# A nanobody against a helical patch of a DUF4123 protein

The surface this nanobody covered was a mostly helical patch on a DUF4123 domain-containing protein from Rhodospirillales, where hydrophobic side chains lay beside several arginines. All structures and binding effects described here were computed, and none has been tested by experiment.

Target sequence, possibly one domain of the protein: MAGTALPPEEFSGLIGQPVLALAVHPAVFPRLRVMSAGRQRVVSDGLRGRGPALGWHEGWLHGWAGTAEARVFLAYEPSAEQLALMLWEDGRPSLFIPPRWAPWPEALRLPLRGFNPELEAQLRWGA

Starting nanobody: EVQLVESGGGLVQPGGSLRLSCAASGSISSYDLKAWYRQAPGKGRELVAGIDFLGNTYYADSVKGRFTISRDNAKNTLYLQMNSLRPEDTAVYYCAFTYAFSFDVDDAAYWGQGTLVTVSS

Residues are numbered sequentially along each chain, not by an antibody scheme. At the start, the binder's Y31 in CDR1 and D52, F53 and L54 in CDR2 covered target V24, P26, F29 and P30. CDR3 reached target R33, Q40, R41 and R48, and its F101 lay against target F29, L32, Q40, S44 and L47. Each trial edited the best design so far, called the incumbent.

## The arginines and the hydrophobic patch

In trial 1, Y31T/A109D left the nanobody a stronger predicted binder. In CDR1, T31 kept the tyrosine's contact with target V24 and added a hydrogen bond to target R48. In CDR3, A109 had made no steady contact, whereas D109 formed a salt bridge with target R41. Both edits offered an arginine an oxygen partner, a plausible source of the gain, although their contributions could not be separated. This design became the incumbent.

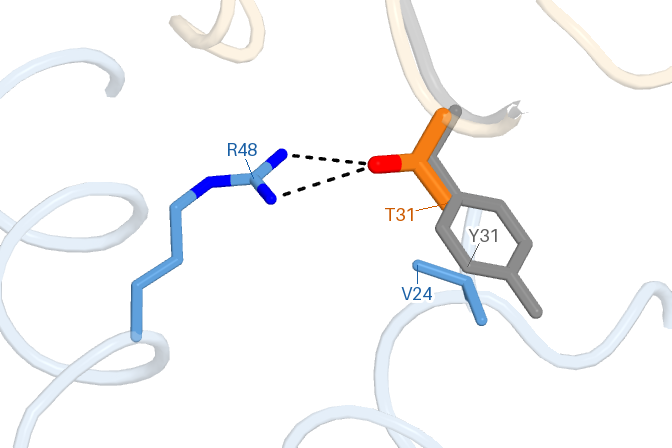
Y31T beside target V24 and R48, with the old side chain gray, the new one orange and target residues blue. Each close-up shows one of several predicted models, with close polar atoms joined by dashes; a bond that most other predictions lack is treated as absent in the text.

For D52L in trial 2, the takeaway was that predicted binding deteriorated sharply. D52 in CDR2 had rested against target F29, and the variant had no reliable pose. Leucine might seem a natural neighbor for an aromatic ring, but the aspartate's charge or shape may have mattered in a way that contact did not reveal.

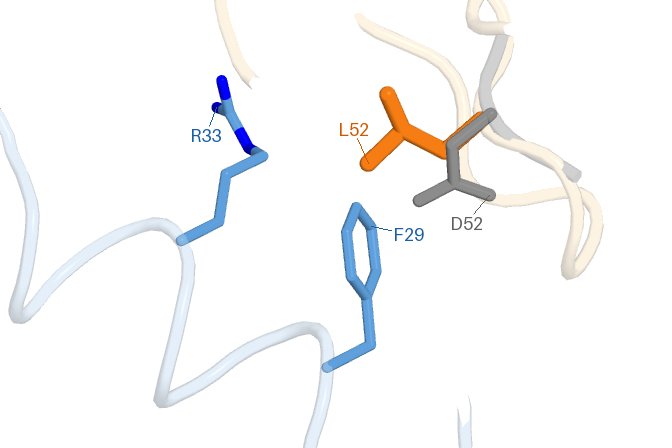
D52L near target F29 and R33, with the variant laid onto the earlier design's pose.

Introducing F103L/D107L in trial 3 greatly lowered the expected affinity. In CDR3, F103 had lain against target R33, while D107 had touched target R41 and made a backbone hydrogen bond to it. The variant could not be placed with confidence. Aromatic rings and carboxylates both suit arginine, and leucine offers neither, so either loss could have been responsible.

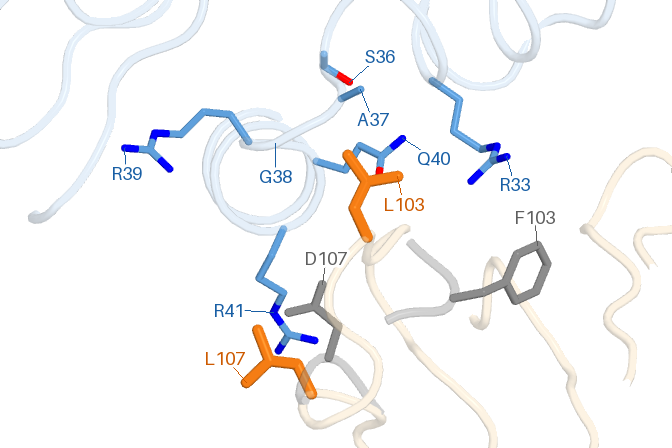
F103L/D107L near target R33, Q40 and R41, with the variant laid onto the earlier design's pose.

## CDR3 and its neighbors along the helices

The Y99G variant of trial 4 looked like a better binder than the incumbent in the prediction. Y99 in CDR3 had made backbone hydrogen bonds to target S44 and R48, and G99 kept only the one to R48. The contacts did not explain the gain, though it suggested that the tyrosine ring was dispensable. Y99G was carried forward.

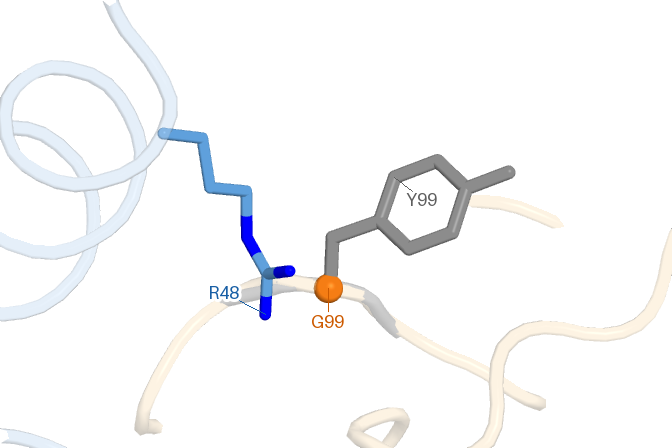
Y99G beside target R48.

With the new incumbent as the baseline, A100G/S102G in trial 5 lowered predicted affinity steeply. These CDR3 residues had touched target R41 and Q40, respectively, and no trustworthy pose emerged without their side chains. With G99 already present, further glycines may also have left the loop too flexible.

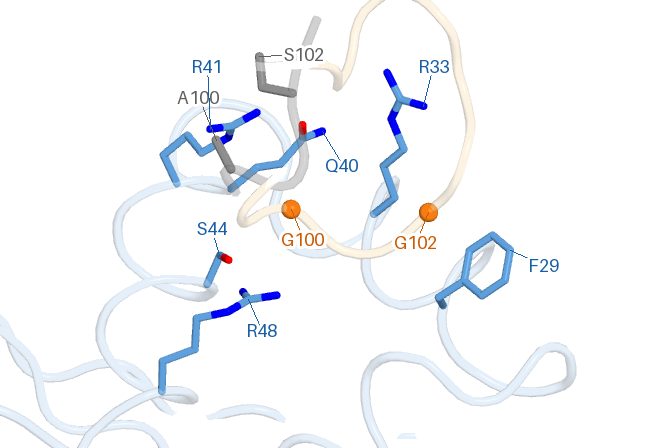
A100G/S102G with target residues including Q40 and R41.

Trial 6 introduced T31F/D107M, and what followed was a decline in modeled binding. F31 still touched target V24 but, having no hydroxyl, lost the hydrogen bond to target R48. M107 kept the aspartate's packing and backbone hydrogen bond with target R41, while the binder's T98 lost its hydrogen bond to that arginine. Poorer polar pairing with the arginines was a likely cause, though neither edit was isolated.

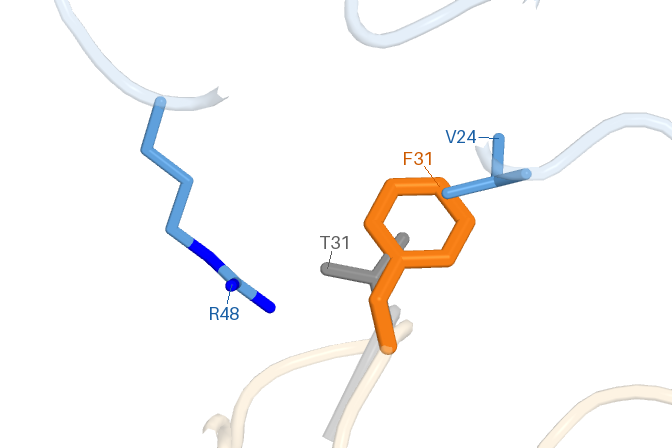
T31F beside target V24 and R48.

In trial 7, N56G/D107R left the nanobody a much weaker predicted binder. Position 56 in CDR2 made no steady contact before or after. R107 kept the backbone hydrogen bond to target R41 but no longer packed against it. Repulsion between the two arginines was a reasonable explanation, although the glycine could also have unsettled CDR2.

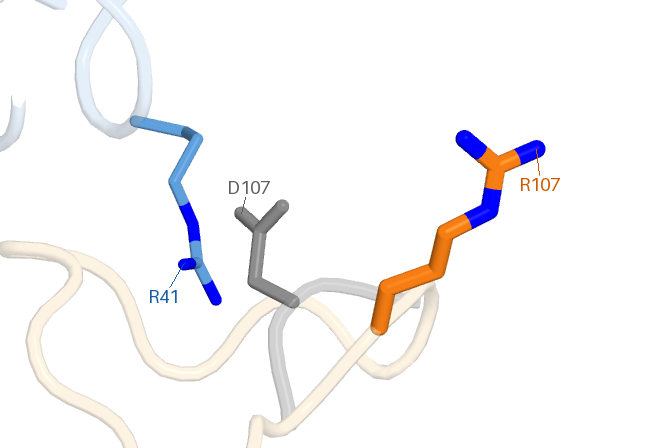
D107R beside target R41.

## Around target F29 and Q40

The takeaway for L33W in trial 8 was a severe deterioration in computed binding. The binder's L33 in CDR1 had only grazed target F29, and the tryptophan variant found no dependable pose. A light contact need not mean spare room, and the large ring may have crowded the interface or the neighboring loops.

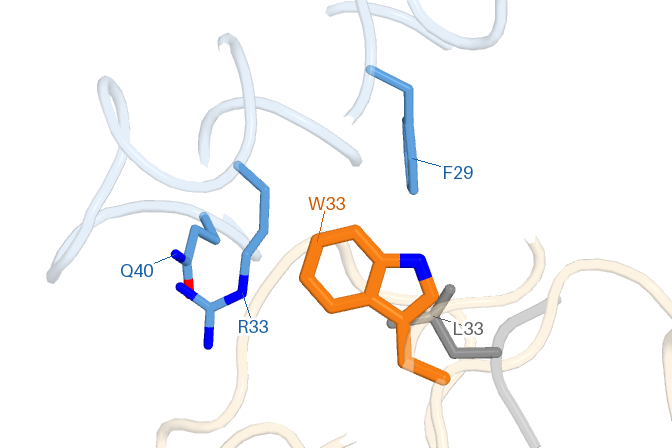
Binder edit L33W near target F29, R33 and Q40.

Introducing S102Q in trial 9 lowered the expected affinity by a wide margin. S102 in CDR3 had sat against target Q40, and the variant's placement was uncertain. Glutamine is polar too, but much longer. Alongside the earlier glycine variant, this hinted that serine's size suited the site, though only this trial changed the position alone.

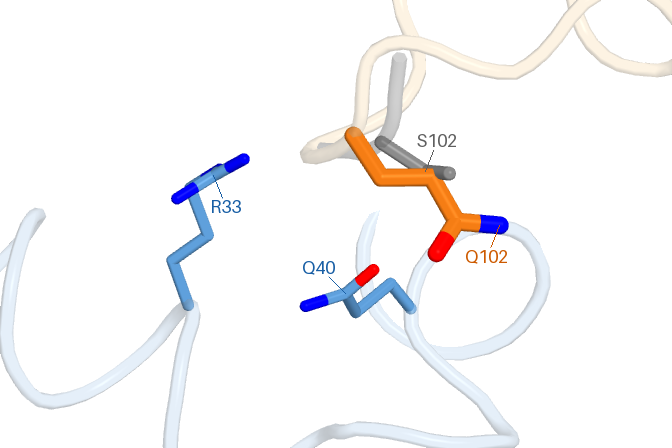
S102Q near target R33 and Q40.

The F101M variant of trial 10 looked, by prediction, like a far worse binder than the incumbent. F101 in CDR3 had nestled among target F29, L32, S44 and L47, with a backbone hydrogen bond to target R33. Methionine yielded no convincing pose. It is hydrophobic, but its flexible chain probably could not stand in for a flat, rigid ring.

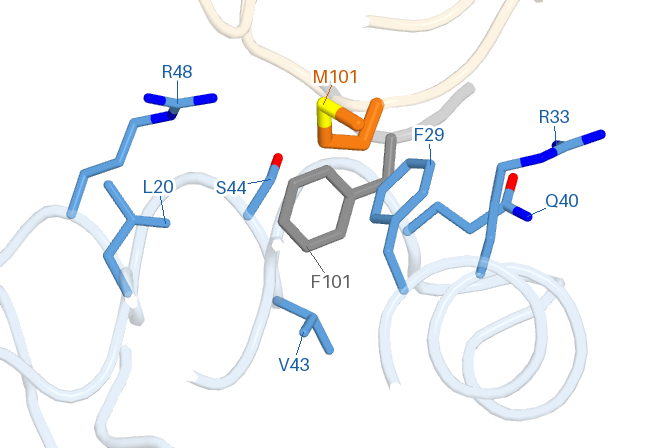
F101M among target residues including F29, R33 and S44, with the variant laid onto the earlier design's pose.

Against the incumbent, F53W/D109A in trial 11 sharply lowered modeled affinity. W53 in CDR2 kept the phenylalanine's contacts with target V24 and F29 and added a hydrogen bond to the backbone of V24. A109 gave up the salt bridge to target R41. The binder's D107 formed one instead, while its T98 lost a hydrogen bond to R41. The new bonds apparently did not compensate for losing D109, accommodating a larger ring, or both.

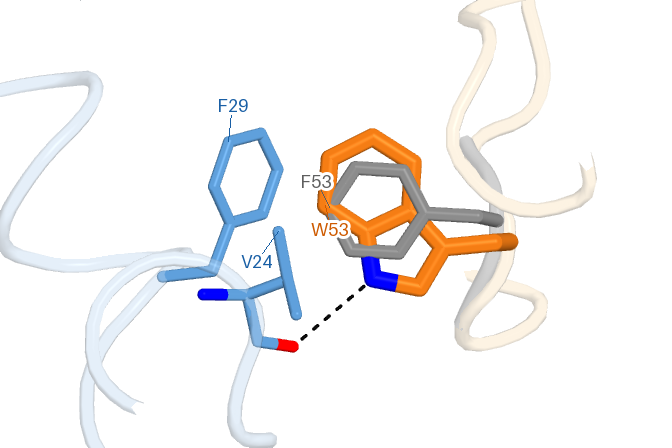
F53W beside target V24 and F29.

Trial 12 introduced F101L/D109A, and the result was a steep decline in predicted binding. The edits removed both the CDR3 ring that lay against target F29 and L32 and the carboxylate paired with target R41. No reliable pose remained, and this trial could not apportion the loss.

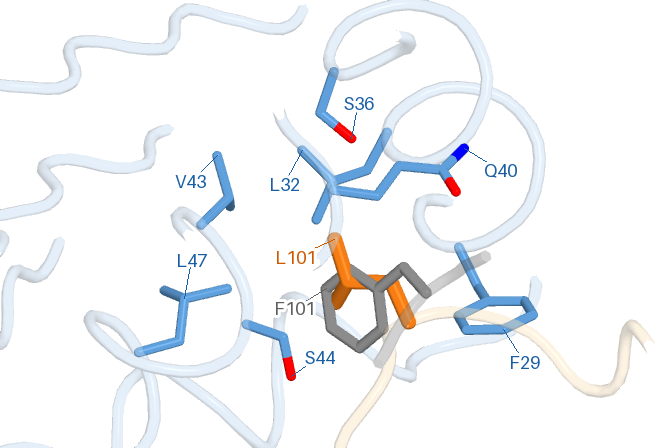
F101L among target residues including F29, L32, S44 and L47.

In trial 13, F53Y/D107N left the nanobody a far weaker binder in the model. F53 had covered target V24 and F29, and D107 had lain against target R41, but the variant could not be positioned confidently. Both edits were chemically modest. Still, one brought a hydroxyl to a hydrophobic patch and the other removed a negative charge beside an arginine, and either could have been costly.

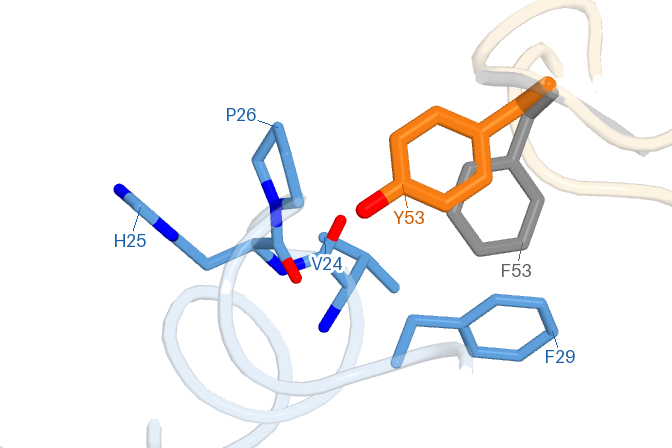
F53Y near target V24, H25, P26 and F29, with the variant laid onto the earlier design's pose.

For L54I/F101L in trial 14, the takeaway was that expected binding deteriorated greatly. L54 in CDR2 had fitted against target P26, F29 and P30, and F101 had also touched F29. The variant gave no credible pose. Isoleucine branches closer to the backbone than leucine and may have fitted differently, but the simultaneous loss of the F101 ring obscured its effect.

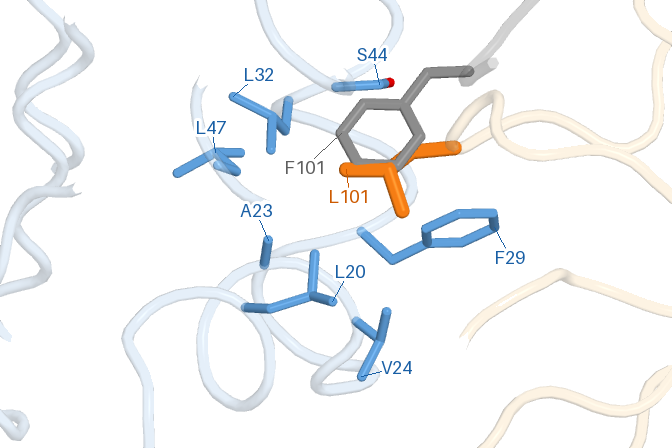
F101L among target residues including V24, F29, L32 and L47.

## Target R33, R48 and the surface between them

Introducing Y58E/G99H in trial 15 raised the predicted affinity. Y58 in CDR2 had only brushed target R33, whereas E58 formed a salt bridge with it. H99 in CDR3 kept the backbone hydrogen bond to target R48 and also packed against that arginine. Elsewhere, the binder's F103 regained contact with target R33, T98 lost its bond to target R41, and F101 no longer touched target L47. The charge pairing, the added packing or both could have driven the gain. This design became the incumbent.

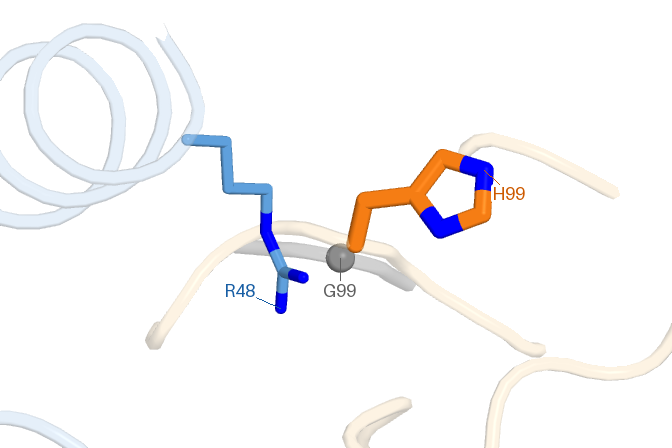
G99H beside target R48.

The F101Y variant of trial 16 looked like a much worse binder than this incumbent in the prediction. Y101 still touched target F29, L32 and S44, added target Q40, and kept the backbone hydrogen bond to target R33. Its backbone bond to S44 was gone, however, as was the one from binder T31 to target R48. The added hydroxyl may have been hard to accommodate, shifting the binder slightly.

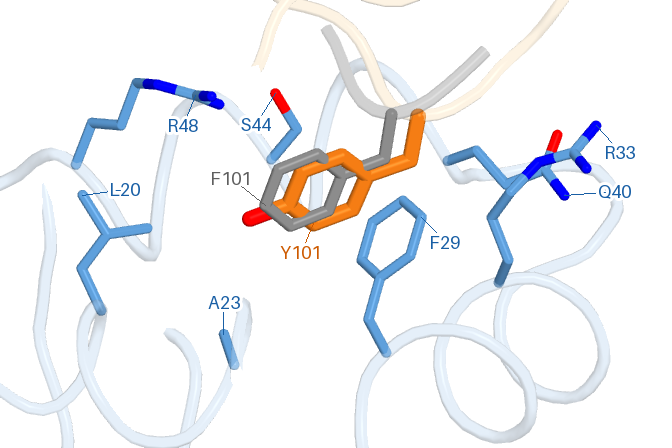
F101Y among target residues including F29, R33, Q40 and S44.

Relative to the incumbent, F101L alone in trial 17 greatly lowered computed affinity. L101 kept the contacts with target F29, L32 and S44, spread to target R33, Q40 and V43, and traded its backbone hydrogen bond to S44 for one to Q40. The binder's L33, T98 and H99 gained interactions with target F29, R41 and S44, respectively, while T31 lost its backbone bond to target R48. Broader contact thus did not mean a better design. As with methionine and tyrosine, the likely problem was an imperfect match to a site shaped for phenylalanine.

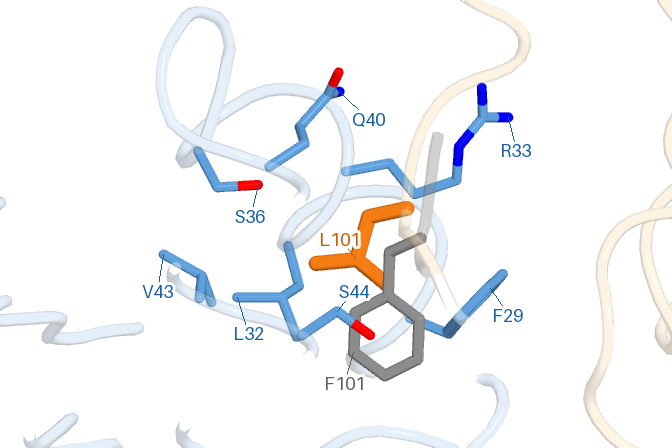
F101L among target residues including F29, L32, Q40, V43 and S44.

## The interface as a whole

The best design was the incumbent from trial 15, which differed from the start by Y31T/Y58E/Y99H/A109D. It had a confidently modeled interface and was predicted to bind far better than the starting nanobody.

Its sequence: EVQLVESGGGLVQPGGSLRLSCAASGSISSTDLKAWYRQAPGKGRELVAGIDFLGNTEYADSVKGRFTISRDNAKNTLYLQMNSLRPEDTAVYYCAFTHAFSFDVDDADYWGQGTLVTVSS

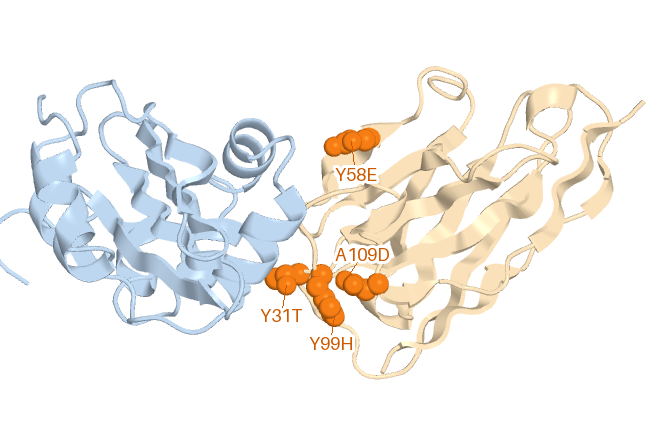
The whole final complex, with the target pale blue, the binder pale orange and side chains that differ from the start shown as orange spheres.

The predictions favored a closely fitted hydrophobic center around target V24, F29 and L32. The clearest requirement was phenylalanine at binder position 101, where methionine, leucine and tyrosine each fared far worse. Single edits also supported keeping the binder's D52, L33 and small, polar S102. Its F53, L54, A100 and F103 appeared worth retaining, although they were only changed in pairs.

Around that center, the predictions favored acidic or polar partners for the target's arginines: E58 for R33, D107 and D109 for R41, and the hydroxyl of T31 for R48. That evidence also came from paired edits. Binder position 99 kept a backbone hydrogen bond to target R48 with tyrosine, glycine or histidine, and the best design carried histidine. The changes to avoid were added bulk at binder positions 33 and 102, further glycines in CDR3, and removing or reversing the negative charge beside target R41.